# Editing a nanobody against a FlgD Ig-like domain

The target, a FlgD Ig-like domain-containing protein from a Gemmatimonadota bacterium: MREDDPPKGFKLEQNYPNPFNPETRIPFTLDESLFEDGEPPAVSIRIFNILTQYVASPVALRVPGGDRLPVLQMEYPAPGRYEAYWDGRDRNGNLVASGIYLVQMTVGGKKDFIKMFVTK

The starting binder, a 126-residue nanobody: QVQLVESGGGSVQAGGSLRLSCAASGNTSSIRIVGWFRQAPGKEREGVAALLKMLNLTYYADSVKGRFTVSLDNAKNTVYLQMNSLKPEDTALYYCAAVDSLPDLANIRPSDFQYWGQGTQVTVSA

Structure prediction before any mutation:
């Protein structure tokens, strides 16, 4: 996003640990601006392999009504810093191969990205 | 908004080379993937190559592997397609395209891309 674009109102932060085996936490922040219209923002976090094929979504931590559910169109109740948790498994329950993975966070059509490193 | 402009097309004999350019302007920092597509008369637009900017990784259709190379000049916001050992079957209108999400690079499709250039003609004679 160019410097002169409006702020997104959220930020995806570097996962920790990184590299990781097999699990990691993915922090992110939701700014007050996302809550100004009275509707809670819906957040999606998706993890992709290097061919940009969807692998999994991490689960929400300590979110009322959404704890341990995949962060997909998940409504968050308030501004603040949150974490999502990924156990390193794909949607079939298999541990993923070591290597680079991309994380996409989406809120209101806007996106933020990080890369993560899975090790064994 | 992102605008894409292709250039560098032309006519060349088989075995020759051309370098296409795709100059990007506008909100280019949001772009994650740039793709090259081509369309020959009477055929569907097909993916030729792609660049995943975050990792500087490139992907190629089997028909062009070893002959075509994608590169990026960040300072100029320009992606290049170097086409070597050209064949008559490479004759087509070539398009660059871009998207701010992560489509499946093992099977790129025109519908996965949000922004398109107008195309530049490449003609390879026997």
């Amino acid at each position: 996003m160019r410097e002169d674009d409006p702020p997104k109102g959220f930020k995806l932060e570097q996962n920790y640990p990184n590299p990781f085996n097999p699990e990691t936490r993915i922090p992110f922040t939701l700014d007050e601006s996302l809550f100004e219209d009275g509707e809670p923002p819906a957040v999606s976090i998706r993890i992709f392999n290097i061919l940009t094929q969807y692998v999994a979504s991490p689960v929400a931590l300590r979110v009322p009504g959404g704890d341990r559910l995949p962060v997909l169109q998940m409504e968050y109740p308030a501004p603040g810093r949150y974490e999502a948790y990924w156990d390193g498994r794909d949607r079939n329950g298999n541990l993923v191969a070591s290597g680079i993975y991309l994380v996409q966070m989406t809120v209101g059509g806007k996106k933020d990205f990080i890369k993560m490193f899975v090790t064994k | 908004q992102v605008q894409l402009v292709e250039s560098g097309g032309g006519s060349v004999q088989a075995g020759g080379s051309l370098r296409l350019s795709c100059a990007a302007s506008g909100n280019t920092s949001s772009i994650r993937i740039v793709g090259w597509f081509r369309q020959a008369p009477g055929k569907e637009r097909e993916g030729v190559a792609a660049l995943l900017k975050m990792l500087n990784l490139t992907y190629y259709a089997d028909s062009v592997k070893g002959r075509f190379t994608v590169s990026l000049d960040n300072a100029k916001n320009t992606v290049y397609l170097q086409m070597n050992s050209l064949k008559p079957e490479d004759t087509a209108l070539y398009y660059c395209a871009a998207v701010d999400s992560l489509p499946d690079l093992a099977n790129i499709r025109p519908s996965d891309f949000q922004y398109w250039g107008q195309g530049t003609q490449v003609t390879v004679s026997a």

All structures and binding changes here are computational predictions, not observations. Residues are numbered sequentially along each chain, not by an antibody scheme.

## The site

The target's strands present a hydrophobic patch of F48, I100, L102 and F113, along with the polar Q104, K111 and K115. A target loop adds I50, L51, T52 and Q53.

The binder's CDR2 lays L52, M54, L55 and L57 against this surface, while R32 in CDR1 touches target F113. In CDR3, binder D100 pairs with target K111, binder L102 sits on the patch, and the backbone of residues 103 and 105 hydrogen-bonds to the target loop. Note that both chains have an L102.

Each step is compared with the reference, the best design so far.

## Step 1: G26N and P103Y

Applied to the starting binder, G26N with P103Y is predicted to be very detrimental to binding. Binder G26 in CDR1 has no stable contact, whereas the P103 backbone bonds to target T52. The variant cannot be placed reliably, so there are no new contacts to read. Tyrosine may be too bulky beside the target loop. Both edits are dropped.

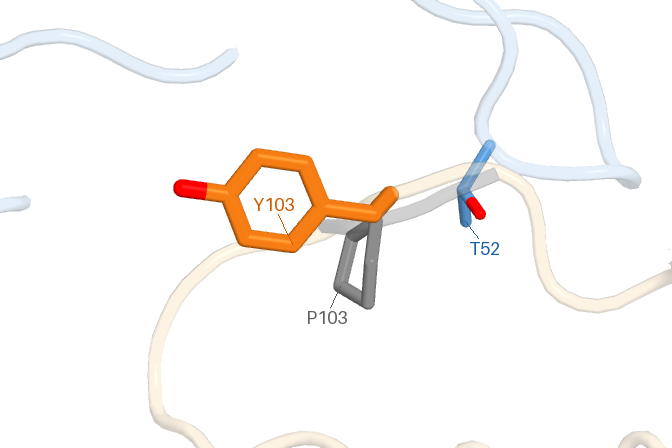
P103Y overlaid on the earlier pose, with the old side chain gray, the new one orange and target T52 blue. The close-ups each come from a single predicted structure, whose polar contacts are dashed; some don't hold up in repeat predictions, and the text doesn't count them.

## Step 2: L105A and A106M

L105A with A106M makes predicted binding weaker. Alanine keeps the backbone hydrogen bonds to target L51 and T52 but loses leucine's packing against both. Binder M106 now rests on target L51, while binder D104 lets go of target Q53. The added packing apparently cannot repay these losses, and the reference stands.

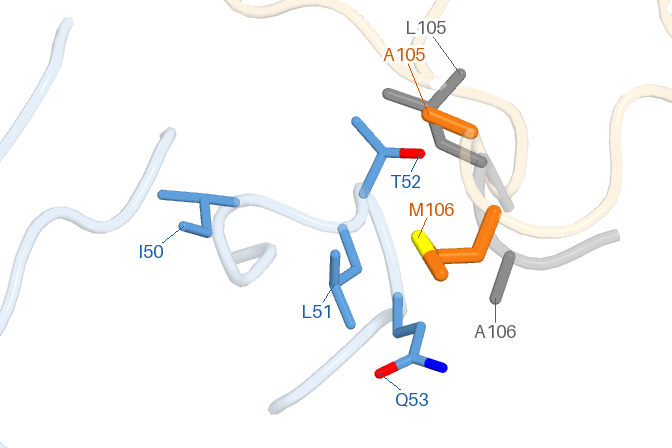
L105A and A106M beside target I50, L51, T52 and Q53.

## Step 3: N27Y and S101K

Per the model, N27Y with S101K severely impairs recognition of the target. Binder N27 in CDR1 only grazes target R2 and D5, and binder S101 lies against target K111. No trustworthy pose emerges. Repulsion between the new lysine and target K111 is plausible, but the tyrosine could also matter. Neither is kept.

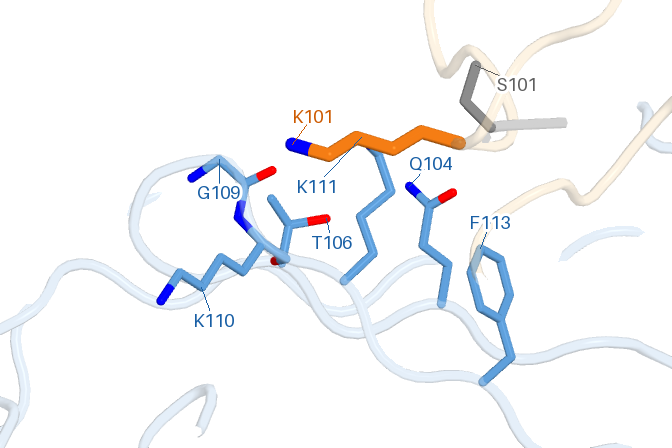
S101K overlaid on the earlier pose, near target Q104, K111 and F113.

## Step 4: R32Q and P103V

Modelled binding improves greatly after R32Q and P103V. Binder Q32 still touches target F113, and V103 retains the backbone bond to target T52. Elsewhere, the backbone of binder L102 gains a hydrogen bond to target Q104, while binder L52 and L55 lose contact with target L102 and I100, respectively.

Replacing proline may let CDR3 settle differently, and removing a positive charge may suit a site bearing lysines. The two effects cannot be separated. This variant becomes the reference.

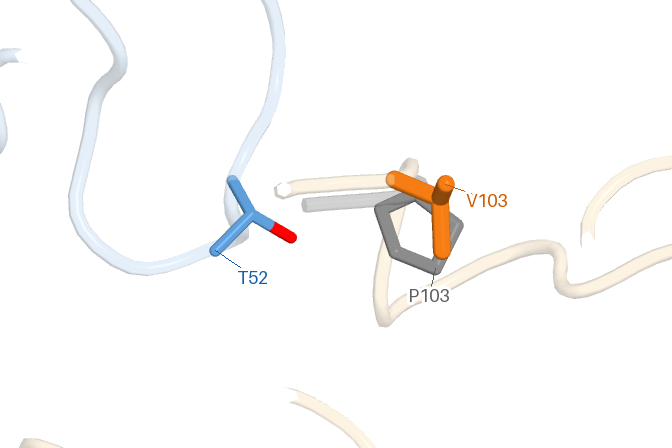
P103V beside target T52.

## Step 5: V103T and A106V

Computed binding after V103T and A106V is worse than that of the reference. Threonine preserves the backbone bond to target T52, and V106 packs against target L51, which alanine only brushes. Binder L55 regains target I100, but binder D104 stops packing against target Q53. That loss, or threonine's polarity, may explain the result. The pair is set aside.

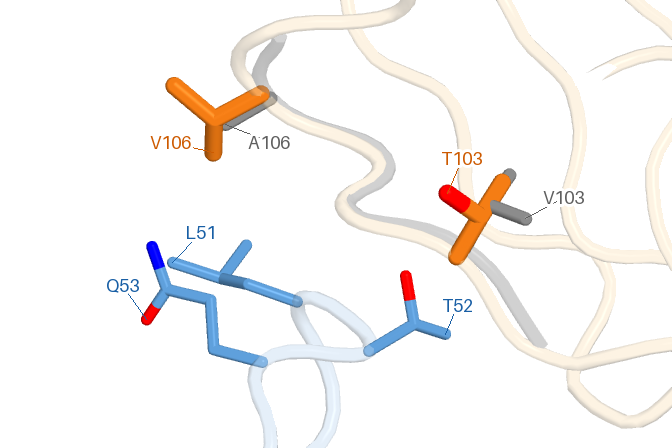
V103T and A106V with target L51, T52 and Q53.

## Step 6: M54Y and D100Q

Together, M54Y and D100Q are predicted to be highly detrimental. In the reference, binder M54 lies on the hydrophobic patch and D100 forms a salt bridge with target K111. The variant has no dependable pose. Glutamine lacks the charge for that bridge, and tyrosine is less pliable than methionine, so either could be responsible. Both are discarded.

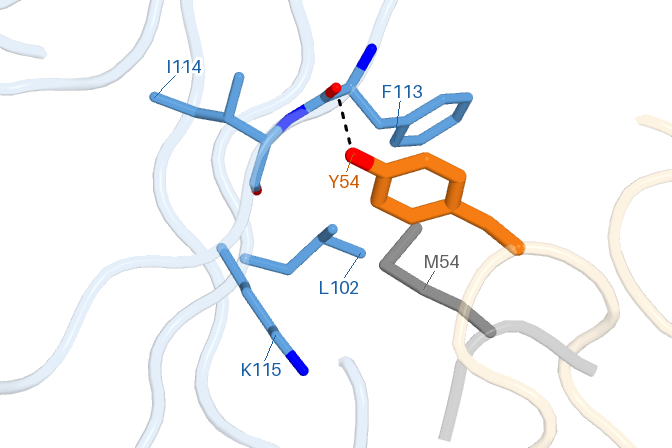
M54Y near target L102, F113, I114 and K115.

## Step 7: I33L and L57F

I33L with L57F makes modelled binding much weaker. Binder residue 33 only skims target T52 before and after, while F57 largely loses leucine's contact with target I50. Binder M54 and L55 gain packing on target I114 and I100, respectively, so the contacts do not explain so large a drop. The reference is unchanged.

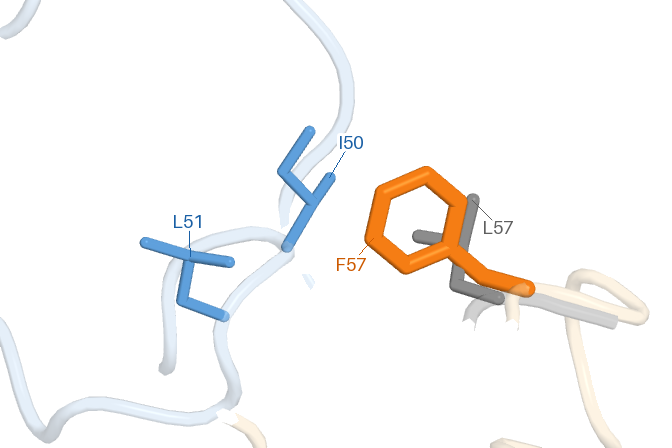
L57F beside target I50 and L51.

## Step 8: L55W and L57F

According to the model, L55W with L57F sharply impairs recognition. Tryptophan keeps leucine's contacts with target L102 and K115 but trades target I50 for I114. This time binder F57 does reach target I50. Both variants containing F57 fare badly, suggesting that a ring fits poorly here, though neither isolates it. The edits are dropped.

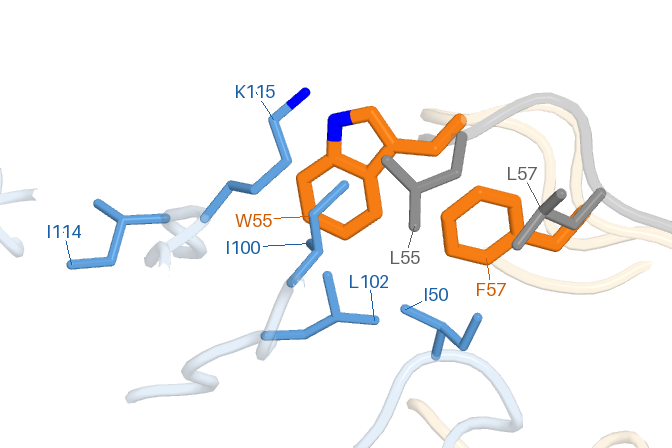
L55W and L57F among target I50, I100, L102, I114 and K115.

## Step 9: S101N and L105P

Predicted binding deteriorates greatly after S101N and L105P. In the reference, binder S101 touches target K111, and the L105 backbone bonds to target L51 and T52. The variant finds no reliable placement. Proline has no amide hydrogen and restricts the backbone, so it could disrupt this pairing, although asparagine may contribute. Neither goes forward.

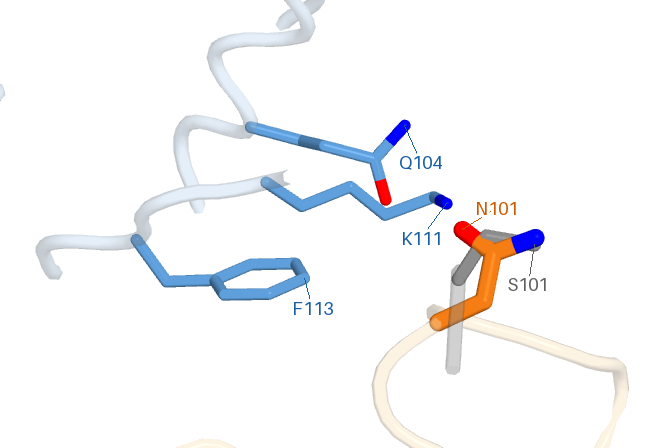
S101N near target Q104, K111 and F113.

## Step 10: Q32I and L102Y

With Q32I and L102Y, binding is expected to fall below that of the reference. Binder residue 32 stays on target F113. Tyrosine keeps leucine's contacts with target F48, T52, L102 and F113 and its backbone bond to target Q104, which it now also packs against. However, binder M54 loses target F113, perhaps displaced by the larger ring. The reference holds.

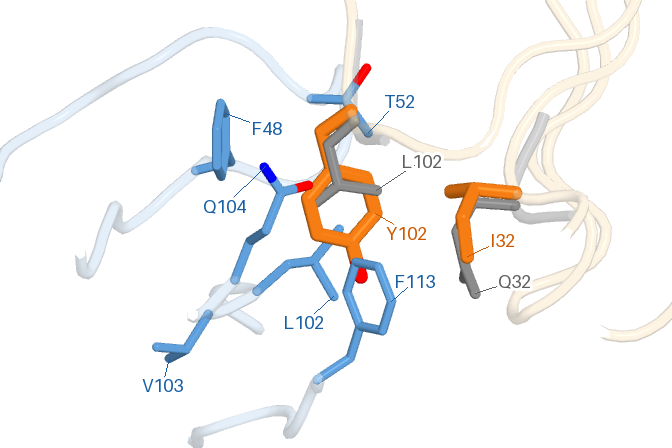
L102Y and Q32I with target F48, T52, L102, Q104 and F113.

## Step 11: A106V and S111E

Applied to this binder, A106V with S111E is predicted to be beneficial. Valine turns a glancing contact with target L51 into packing, and binder I33 settles against target T52. Binder residue 111, in CDR3, has no lasting contact as serine or glutamate.

A106V also appears in step 5, on the same reference, so the partner edit matters: V103T may hurt, S111E may help indirectly, or both. A106V and S111E join the reference.

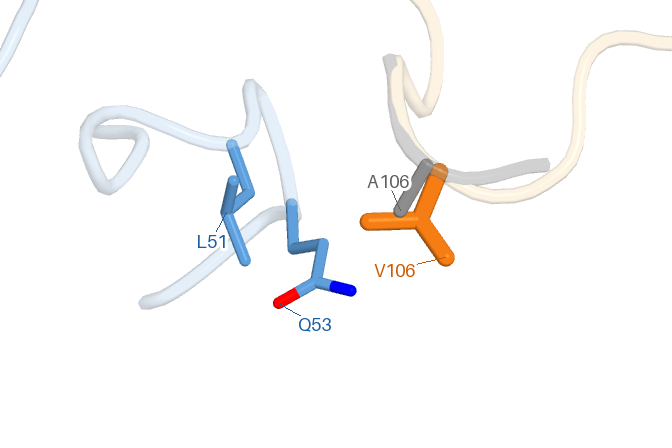
A106V beside target L51 and Q53.

## Step 12: L102F and V106P

L102F with V106P makes computed binding weaker. Phenylalanine retains leucine's contacts and adds packing on target Q104, proline stays against target L51, and binder M54 gains target I114. These contacts offer no clear cause. With step 10, the result hints that the patch prefers leucine to a ring. Both edits are left behind.

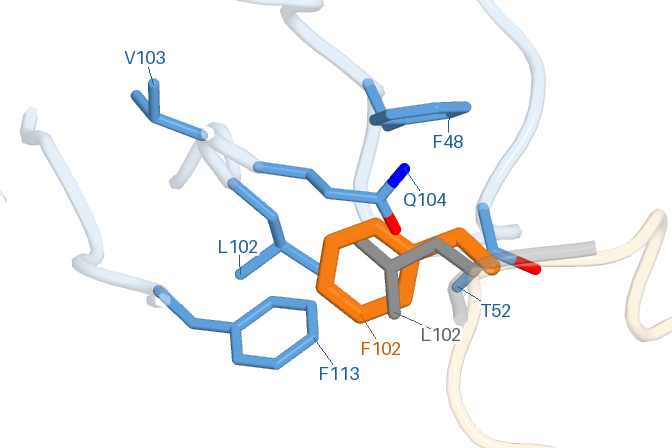
L102F among target F48, T52, L102, Q104 and F113.

## Step 13: D104N and V106L

Per the model, D104N with V106L impairs recognition. Binder D104 packs against target Q53, whereas asparagine only brushes the loop. Leucine keeps valine's contact with target L51. Binder I33 loses target T52, while binder M54 gains target L102. A looser hold on the loop is a possible cause, and the reference stays.

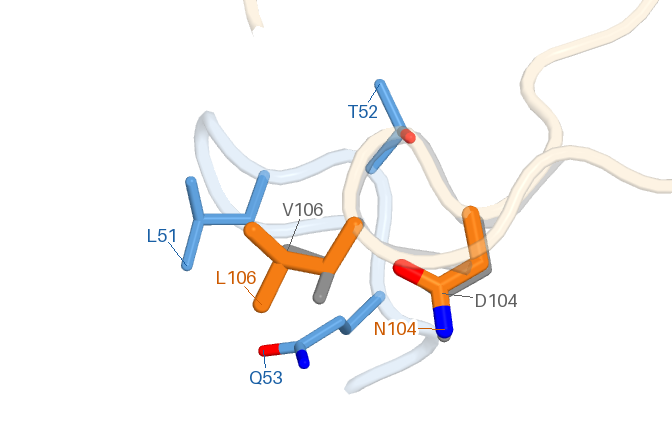
D104N and V106L with target L51, T52 and Q53.

## Step 14: L57V and S101A

Predicted binding improves after L57V and S101A. Valine only grazes target I50 and L51, giving up leucine's packing on the former, and alanine stays against target K111. Binder M54 gains contact with target L102. Smaller side chains may let their neighbours seat better, though neither edit can claim the gain alone. Both enter the reference.

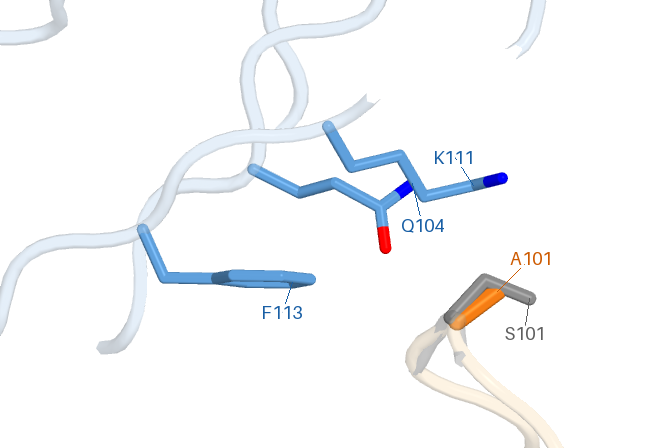
S101A near target Q104, K111 and F113.

## Step 15: D104S and V106L

Modelled binding after D104S and V106L is worse than that of the reference. Serine loses aspartate's packing against target Q53, although binder L106 now reaches that residue as well as target L51. This echoes step 13, but both steps include V106L, so the cost could come from losing aspartate or from enlarging valine. Neither edit is kept.

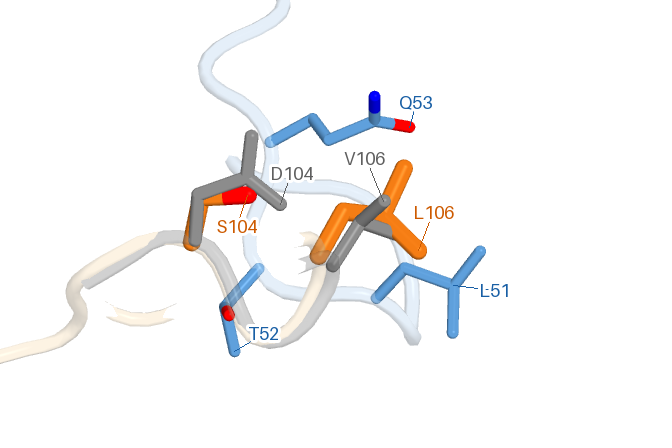
D104S and V106L beside target L51, T52 and Q53.

## The final design

The best design comes from step 14 and carries R32Q, L57V, S101A, P103V, A106V and S111E. It is predicted to bind far better than the start, with a confidently modelled interface.

Its sequence: QVQLVESGGGSVQAGGSLRLSCAASGNTSSIQIVGWFRQAPGKEREGVAALLKMLNVTYYADSVKGRFTVSLDNAKNTVYLQMNSLKPEDTALYYCAAVDALVDLVNIRPEDFQYWGQGTQVTVSA

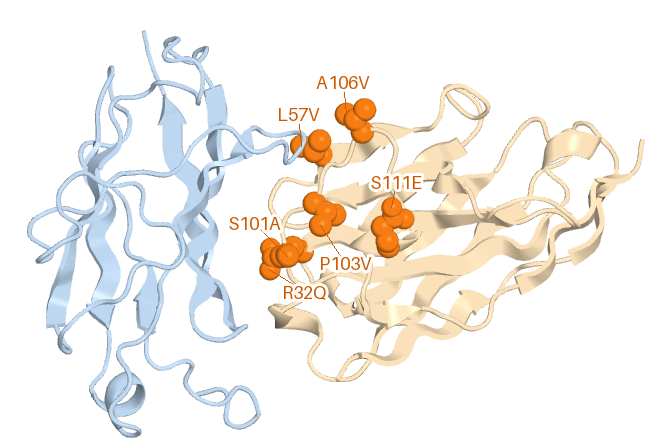
The final complex, with the target pale blue, the binder pale orange and side chains that differ from the start as orange spheres.

## What this target wants

The predictions favor aliphatic side chains on the hydrophobic patch: binder M54, L55 and L102, the last also bonding through its backbone to target Q104. Near target K111, they favor an acidic D100 and a small residue at binder position 101. Binder Q32 rests on target F113.

Along the target loop, they favor backbone hydrogen bonds from binder V103 and L105, with L105 and V106 against target L51. Binder I33 and L52 cover target T52, and binder D104 meets target Q53.

They disfavor variants with aromatic rings at binder positions 54, 55, 57, 102 or 103, lysine or asparagine at 101, threonine at 103, or replacements for D100, D104 or L105. Every edit is tested with a partner, so these preferences remain inferences.